A nanobody against a Ligilactobacillus bacteriocin immunity protein

A phenylalanine is the only aromatic residue in this largely helical site on a bacteriocin immunity protein from Ligilactobacillus. The binder is a nanobody of 115 residues. Every structure and every change in binding described here comes from computation, not from experiment.

Target sequence: MITKDRTRDVISLIDERLRNEKFSKDREFVAICAWVRERLLEEELDSDELFGRIQSYAVNKRRKKPTIASDLEKALTMGRPLDVFIGWLRHLR

Starting nanobody: QVQLVESGGALVQPGGSLRLSCAASGFALSTYVQRWYRQAPGKEREWVAGMSASGRVTSYEDSVKGRFTISRDDARNTVYLQMNSLKPEDTAVYYCNVQNYRSYWGQGTQVTVSS

Backbone model:
Amino acid sequence: MITKDRTRDVISLIDERLRNEKFSKDREFVAICAWVRERLLEEELDSDELFGRIQSYAVNKRRKKPTIASDLEKALTMGRPLDVFIGWLRHLR
Amino acid sequence: QVQLVESGGALVQPGGSLRLSCAASGFALSTYVQRWYRQAPGKEREWVAGMSASGRVTSYEDSVKGRFTISRDDARNTVYLQMNSLKPEDTAVYYCNVQNYRSYWGQGTQVTVSS
């Protein structure tokens, strides 16, 4: 269960990252961020569904963004999807 | 119907080896992430090892690195955990987990490392 303080921090980080055109041009990334943001506001974030969305992104990006895809695939082998997502947001360049 | 069948748990002496198997039916393992977890009495279930759907990326919890190896046989649709140099601290029920948009769990197999 995620706390209200952690929810606020994650939403703030999403909003910060999407203000950068470098990241907001990636429609698949934006779609995941929008989905997470909505589910956090509704307190209905399903961990398994988040896992699937991150994994699909990694698969789709293997050719164009192989380093990010590989890092995400490795992180997902541990089964903590929200932590994977937060780490992804924090390490975007 | 999705099914996971675990086997290979046993009583072994410290320093021994075991190979756990998790045979999957109803889906191809290559479309899922595979993981092994373990749960010792009185403790929370903890992640041990994982493998990406492609099989290209593996990862391990620090205390098992160099001793445990996750692998997969796509022809048998089975994921394995090779456990070497076993210690009493490895005593636990070991669980197979697979995940895509849903996760599925096996029933667990008991590993006991004792003199």

Residues are numbered sequentially along each chain, not by an antibody scheme. Each round alters the incumbent, the best design so far, and all substitutions are in the binder.

1. What do Ser59Tyr and Tyr101Phe do? In CDR2, Ser59 lies against the target's Lys74 and hydrogen-bonds to Thr77, while Tyr101 in CDR3 rests on Gly52. The pair is predicted to be harmful. The variant cannot be placed reliably on the target, so its contacts are unknown. A ring may be too bulky at 59, or the hydroxyl at 101 may be missed.

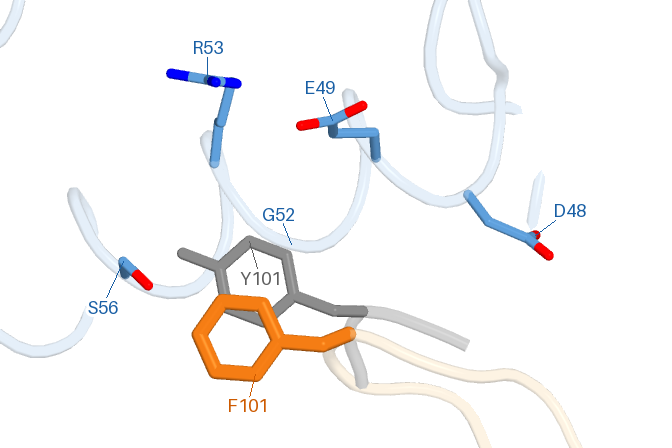
Tyr101Phe is laid onto the earlier pose near Glu49, Gly52 and Ser56, with the old side chain gray, the new one orange and target residues blue. In every panel, a dashed line is a polar contact in that particular model; some don't hold up in repeat predictions, and the text doesn't count them.

2. How does Thr58Lys with Ser59Ala fare? Thr58 only grazes the target's Lys74, whereas Ser59 has its bond to Thr77. The variant comes out behind in the prediction. Lys58 finds no lasting partner, and Ala59 touches Lys74 and Met78 but has no hydroxyl to offer Thr77. That lost bond is a plausible cause, though the added charge could contribute.

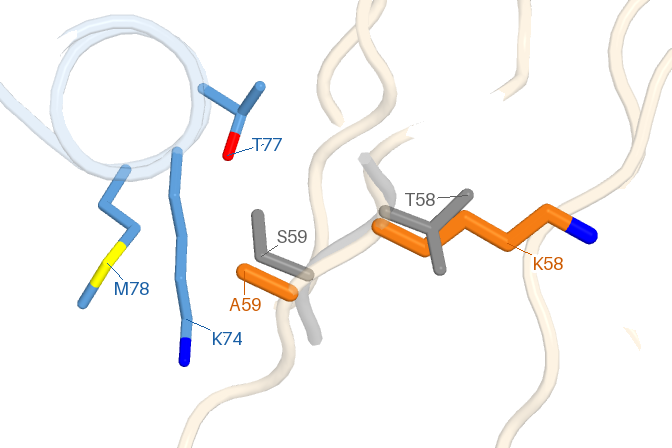
Ser59Ala and Thr58Lys are shown with the target's Lys74, Thr77 and Met78.

3. What follows from Arg35His, Ser59Gly and Tyr101Phe? Arg35 in CDR1 hydrogen-bonds to the target's backbone at Leu76 and Thr77 and lies against Gly79; Ser59 meets Lys74 and Thr77, and Tyr101 meets Gly52. This design is less likely to bind, by the model. No dependable pose emerges. Histidine probably lacks arginine's reach, but the other substitutions also remove polar groups.

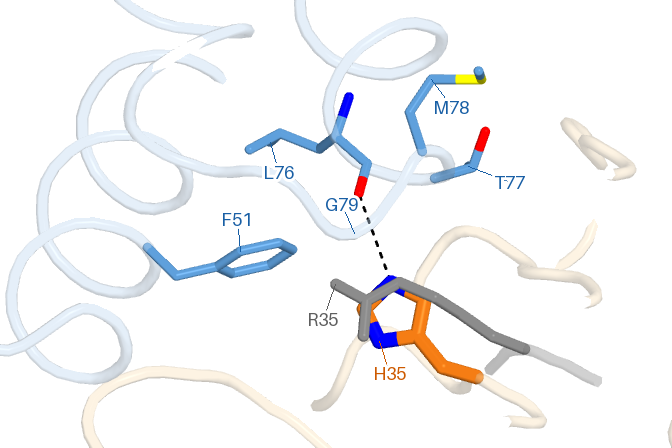
Arg35His is shown with the target's Leu76, Thr77 and Gly79.

4. What about Arg35Ser, Ser52Tyr and Asn100Thr? Arg35 holds the target's backbone, Ser52 brushes Thr77, and Asn100 skims Asp48, Phe51, Gly52 and Gln55. The combination is predicted to be very harmful. Its placement is uncertain, so any reason is a guess: serine may fall short of the backbone, and tyrosine may crowd the helix.

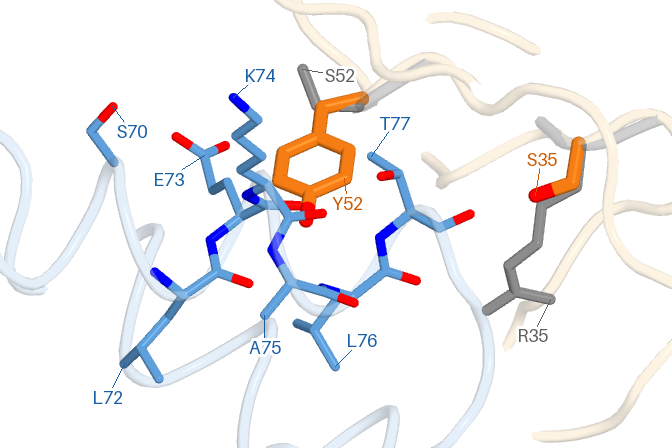
Ser52Tyr and Arg35Ser are laid onto the earlier pose near the target's Glu73, Leu76 and Thr77.

5. How does the interface take Arg35Tyr, Asn100Leu and Tyr101Trp? These replace the arginine bonded to Leu76 and Thr77, the asparagine lightly touching the Phe51 helix, and the tyrosine on Gly52. The design comes out far behind in the prediction, with no trustworthy pose. A rigid ring seems a poor stand-in for arginine's flexible hydrogen-bond donor, although the greasier CDR3 may share the blame.

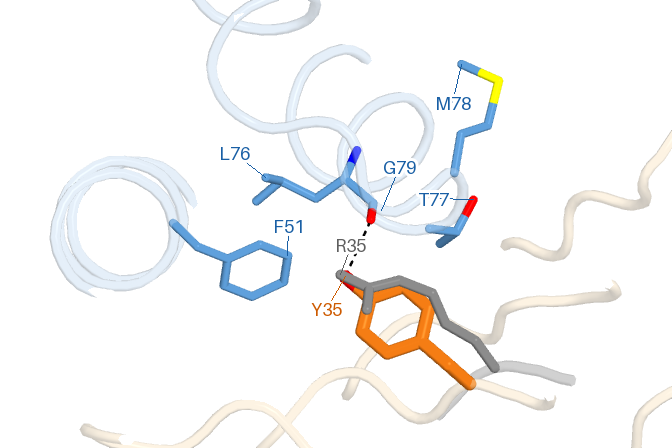
Arg35Tyr is shown with the target's Phe51, Leu76 and Thr77.

6. What happens with Ser52Leu, Asn100Ser and Ser103Val? All have only faint contacts, Ser52 with the target's Thr77, Asn100 around Phe51 and Ser103 with Asp48. By the model, the variant is much less likely to bind. It settles into no clear position, and such light contacts do not explain so large a loss.

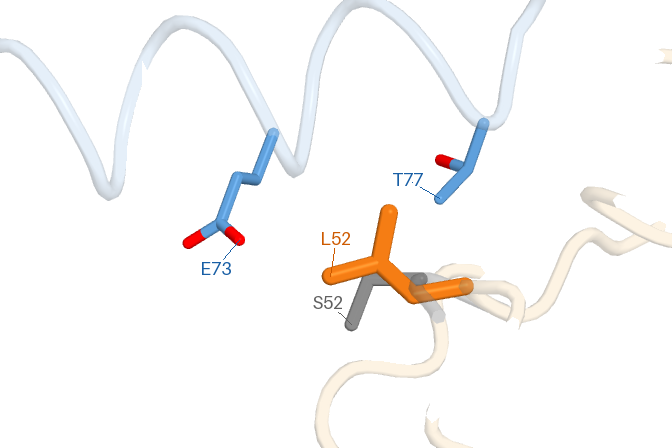
Ser52Leu is shown with the target's Glu73 and Thr77.

7. Where do Val33Ile, Asn100Leu and Arg102Asn lead? Val33 in CDR1 sits against the target's Phe51, Asn100 skims the same helix, and Arg102 just reaches Asp48. The prediction puts the variant far behind and leaves its pose unresolved. Isoleucine might overfill the space by Phe51, or Asp48 might lose a favorable charge nearby.

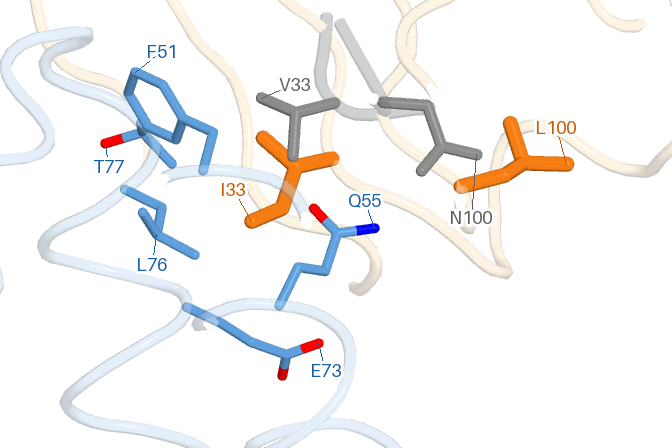
Val33Ile and Asn100Leu are shown with the target's Phe51, Gln55 and Leu76.

8. What comes of Ala53Thr and Ser54Asp in CDR2? Ala53 has no steady partner, and Ser54 only grazes the target's Arg62. The pair is predicted to be very helpful, and this design becomes the incumbent. Thr53 hydrogen-bonds to Arg62 and Asp54 forms a salt bridge with it, despite lying near the like-charged Glu73. The binder's Tyr101 also gains contact with Arg53. Giving Arg62 polar partners probably explains the gain, though neither substitution is tested alone.

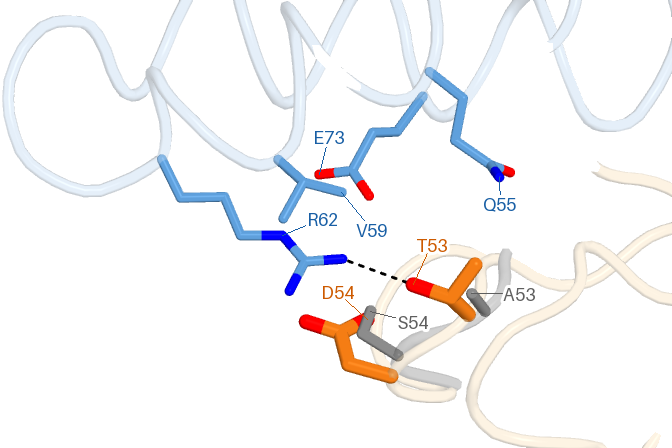
Ser54Asp and Ala53Thr are shown with the target's Arg62 and Glu73.

9. What is the effect of Gln99Glu and Ser103Arg in CDR3? Gln99 hydrogen-bonds to the target's Asp48 and leans on Phe51, while Ser103 brushes Asp48. The result is much less likely to bind, by the model, and has no reliable pose. Glutamate would trade a hydrogen-bond donor for a negative charge beside Asp48, a likely source of repulsion, but the part Arg103 plays is unknown.

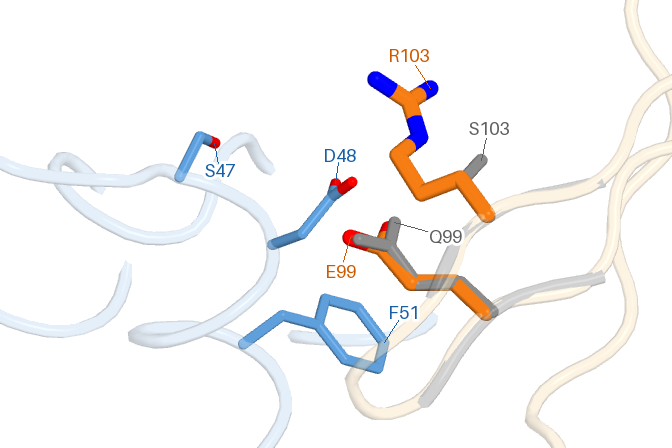
Gln99Glu and Ser103Arg are laid onto the earlier pose near the target's Asp48 and Phe51.

10. How do Thr31Ser, Val57Ile and Ser103Asn compare? Val57 rests on the target's Lys74, while Thr31 and Ser103 lightly touch Gln55 and Asp48, respectively. The variant comes out ahead in the prediction and takes over as incumbent, keeping Thr53 and Asp54. Ser31 and Asn103 remain peripheral, but Ile57 reaches Ser70 as well as Lys74. Its extra carbon may fill the surface better, though the credit belongs to the set.

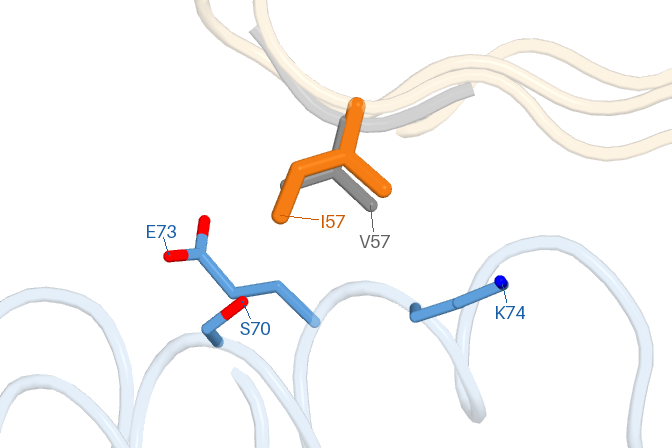
Val57Ile is shown with the target's Ser70, Glu73 and Lys74.

11. What about Ile57Asp with Ser59Asn? Ile57 covers the target's Ser70 and Lys74, and Ser59 bonds to Thr77. These substitutions are predicted to be very harmful. Both new residues touch Lys74, and Asp57 hydrogen-bonds to Ser70, but it sits near the negative Glu73, and Asn59 misses Thr77. Repulsion and the lost bond probably outweigh the new one.

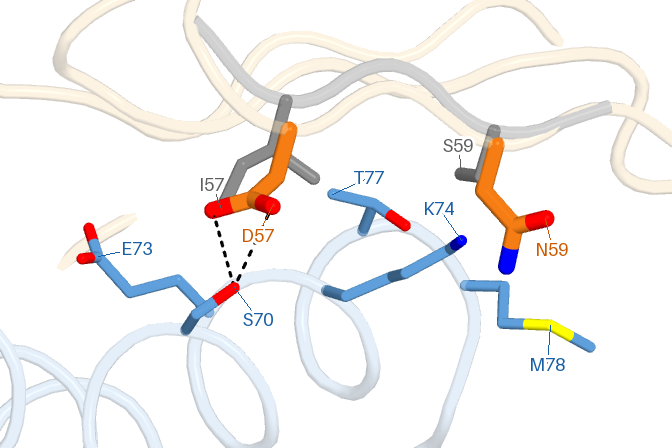
Ile57Asp and Ser59Asn are shown with the target's Ser70, Glu73, Lys74 and Thr77.

12. What do Gln99Phe and Tyr101Gln bring? Gln99 engages the target's Asp48 and Phe51; in the incumbent, Tyr101 lies across Glu49, Gly52 and Arg53 and hydrogen-bonds to Ser56. The design falls far behind in the prediction. Phe99 contacts Asp48, Phe51 and Leu76, while Gln101 only grazes Gln55. The binder shifts, and although its Arg35 gains a salt bridge to Asp48, Val33 leaves Phe51 and the bonds to Arg62 break. Substitutions in CDR3 thus seem able to dislodge CDR2.

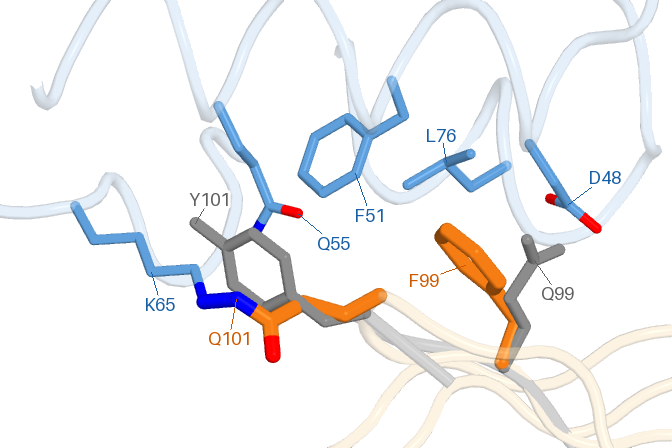
Tyr101Gln and Gln99Phe are shown near the target's Asp48, Phe51 and Gln55, with the old binder laid onto the new pose.

13. How do Ile57Tyr and Tyr101His turn out? Ile57 lies on the target's Ser70 and Lys74, and Tyr101 spans Glu49 to Ser56. By the model, binding becomes much less likely. Tyr57 adds contact with Glu73, but His101 merely brushes Asp48, and the binder's Thr53 loses its bond to Arg62. Giving up the broad footprint at 101 is a likely cost; bulk at 57 may be another.

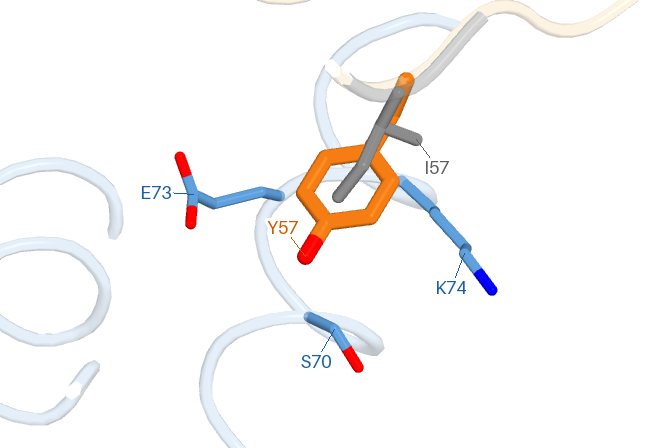
Ile57Tyr is shown with the target's Ser70, Glu73 and Lys74.

14. What happens with Thr53Pro and Gln99Tyr? Thr53 hydrogen-bonds to the target's Arg62, and Gln99 to Asp48. The pair is predicted to be very harmful. Tyr99 bonds to Gln55 and the backbone of Phe51 and Gly52, but not to Asp48. Pro53 has no steady contact, the binder's Asp54 loses its salt bridge, and Val33 slips off Phe51. The new bonds apparently cannot repay these losses.

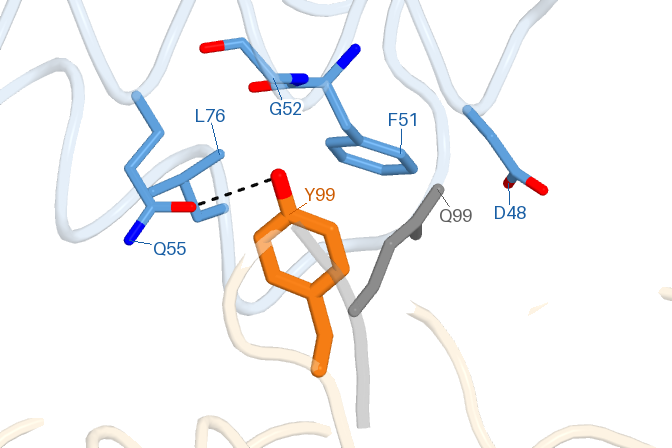
Gln99Tyr is shown with the target's Asp48, Phe51, Gly52 and Gln55.

15. What results from Ser52Asn with Asp54Ser? Ser52 lightly touches the target's Glu73 and Thr77, while Asp54 pairs with Arg62 close to Glu73. The exchange is predicted to be harmless, about level with the incumbent, which stays. Ser54 hardly reaches Arg62, but Asn52 hydrogen-bonds to Glu73. That bond and relief from like-charge repulsion may offset the salt bridge, or Thr53 may supply much of what Arg62 needs.

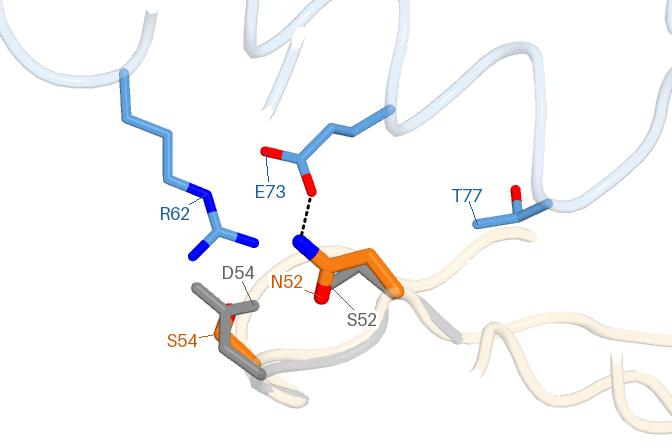
Ser52Asn and Asp54Ser are shown with the target's Arg62, Glu73 and Thr77.

16. How do Ser59Asp and Tyr101Arg fare? Ser59 meets the target's Lys74 and Thr77, and Tyr101 covers Glu49, Gly52 and Arg53 while bonding to Ser56. The variant comes out far behind in the prediction. Asp59 touches Lys74 without bonding to Thr77. Arg101 stays on Gly52 and forms a salt bridge with Glu49, but loses Ser56 and approaches the positive Arg53. On this patch of mixed charge, attraction seems to bring repulsion with it.

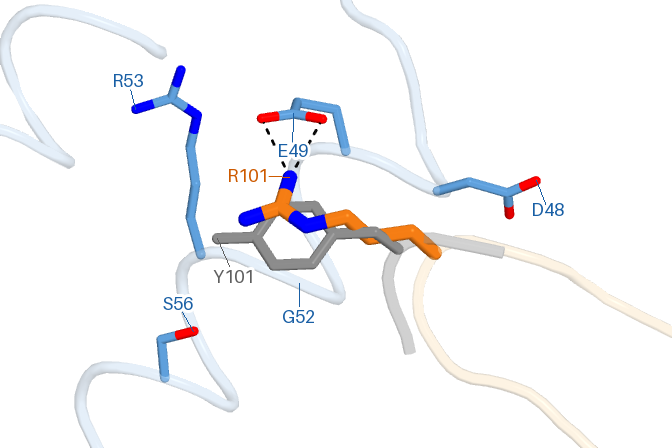
Tyr101Arg is shown with the target's Glu49, Gly52, Arg53 and Ser56.

The best design overall is that of round 10, carrying Thr31Ser, Ala53Thr, Ser54Asp, Val57Ile and Ser103Asn. It comes out far ahead of the start in the prediction, with a confidently modelled interface.

Final nanobody: QVQLVESGGALVQPGGSLRLSCAASGFALSSYVQRWYRQAPGKEREWVAGMSTDGRITSYEDSVKGRFTISRDDARNTVYLQMNSLKPEDTAVYYCNVQNYRNYWGQGTQVTVSS

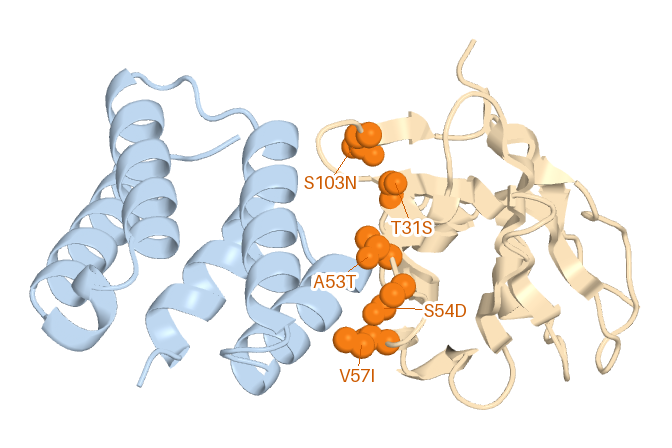
The whole final complex is shown with the target pale blue, the binder pale orange and the side chains that differ from the start as orange spheres.

What does this target want from a binder? Every round combines substitutions, so single positions are judged by inference. Around the target's Leu76 to Met78, the predictions favor a long hydrogen-bond donor, Arg35, and a small hydroxyl, Ser59, alongside the framework's Trp47, which is never varied. Along the Phe51 helix they favor compact Val33, a neutral amide at 99 for Asp48, and a tyrosine at 101 that covers Gly52 and reaches Ser56. In CDR2 they favor a branched hydrophobe at 57 over Ser70 and Lys74, and polar partners for Arg62 from Thr53 and Asp54, although serine at 54 does about as well when paired with Asn52.

The predictions argue against replacing Arg35, Ser59 or Tyr101, against an acid at 57 or 99 beside the target's own acids, and against rings at those two positions, whose new contacts come with losses at Arg62.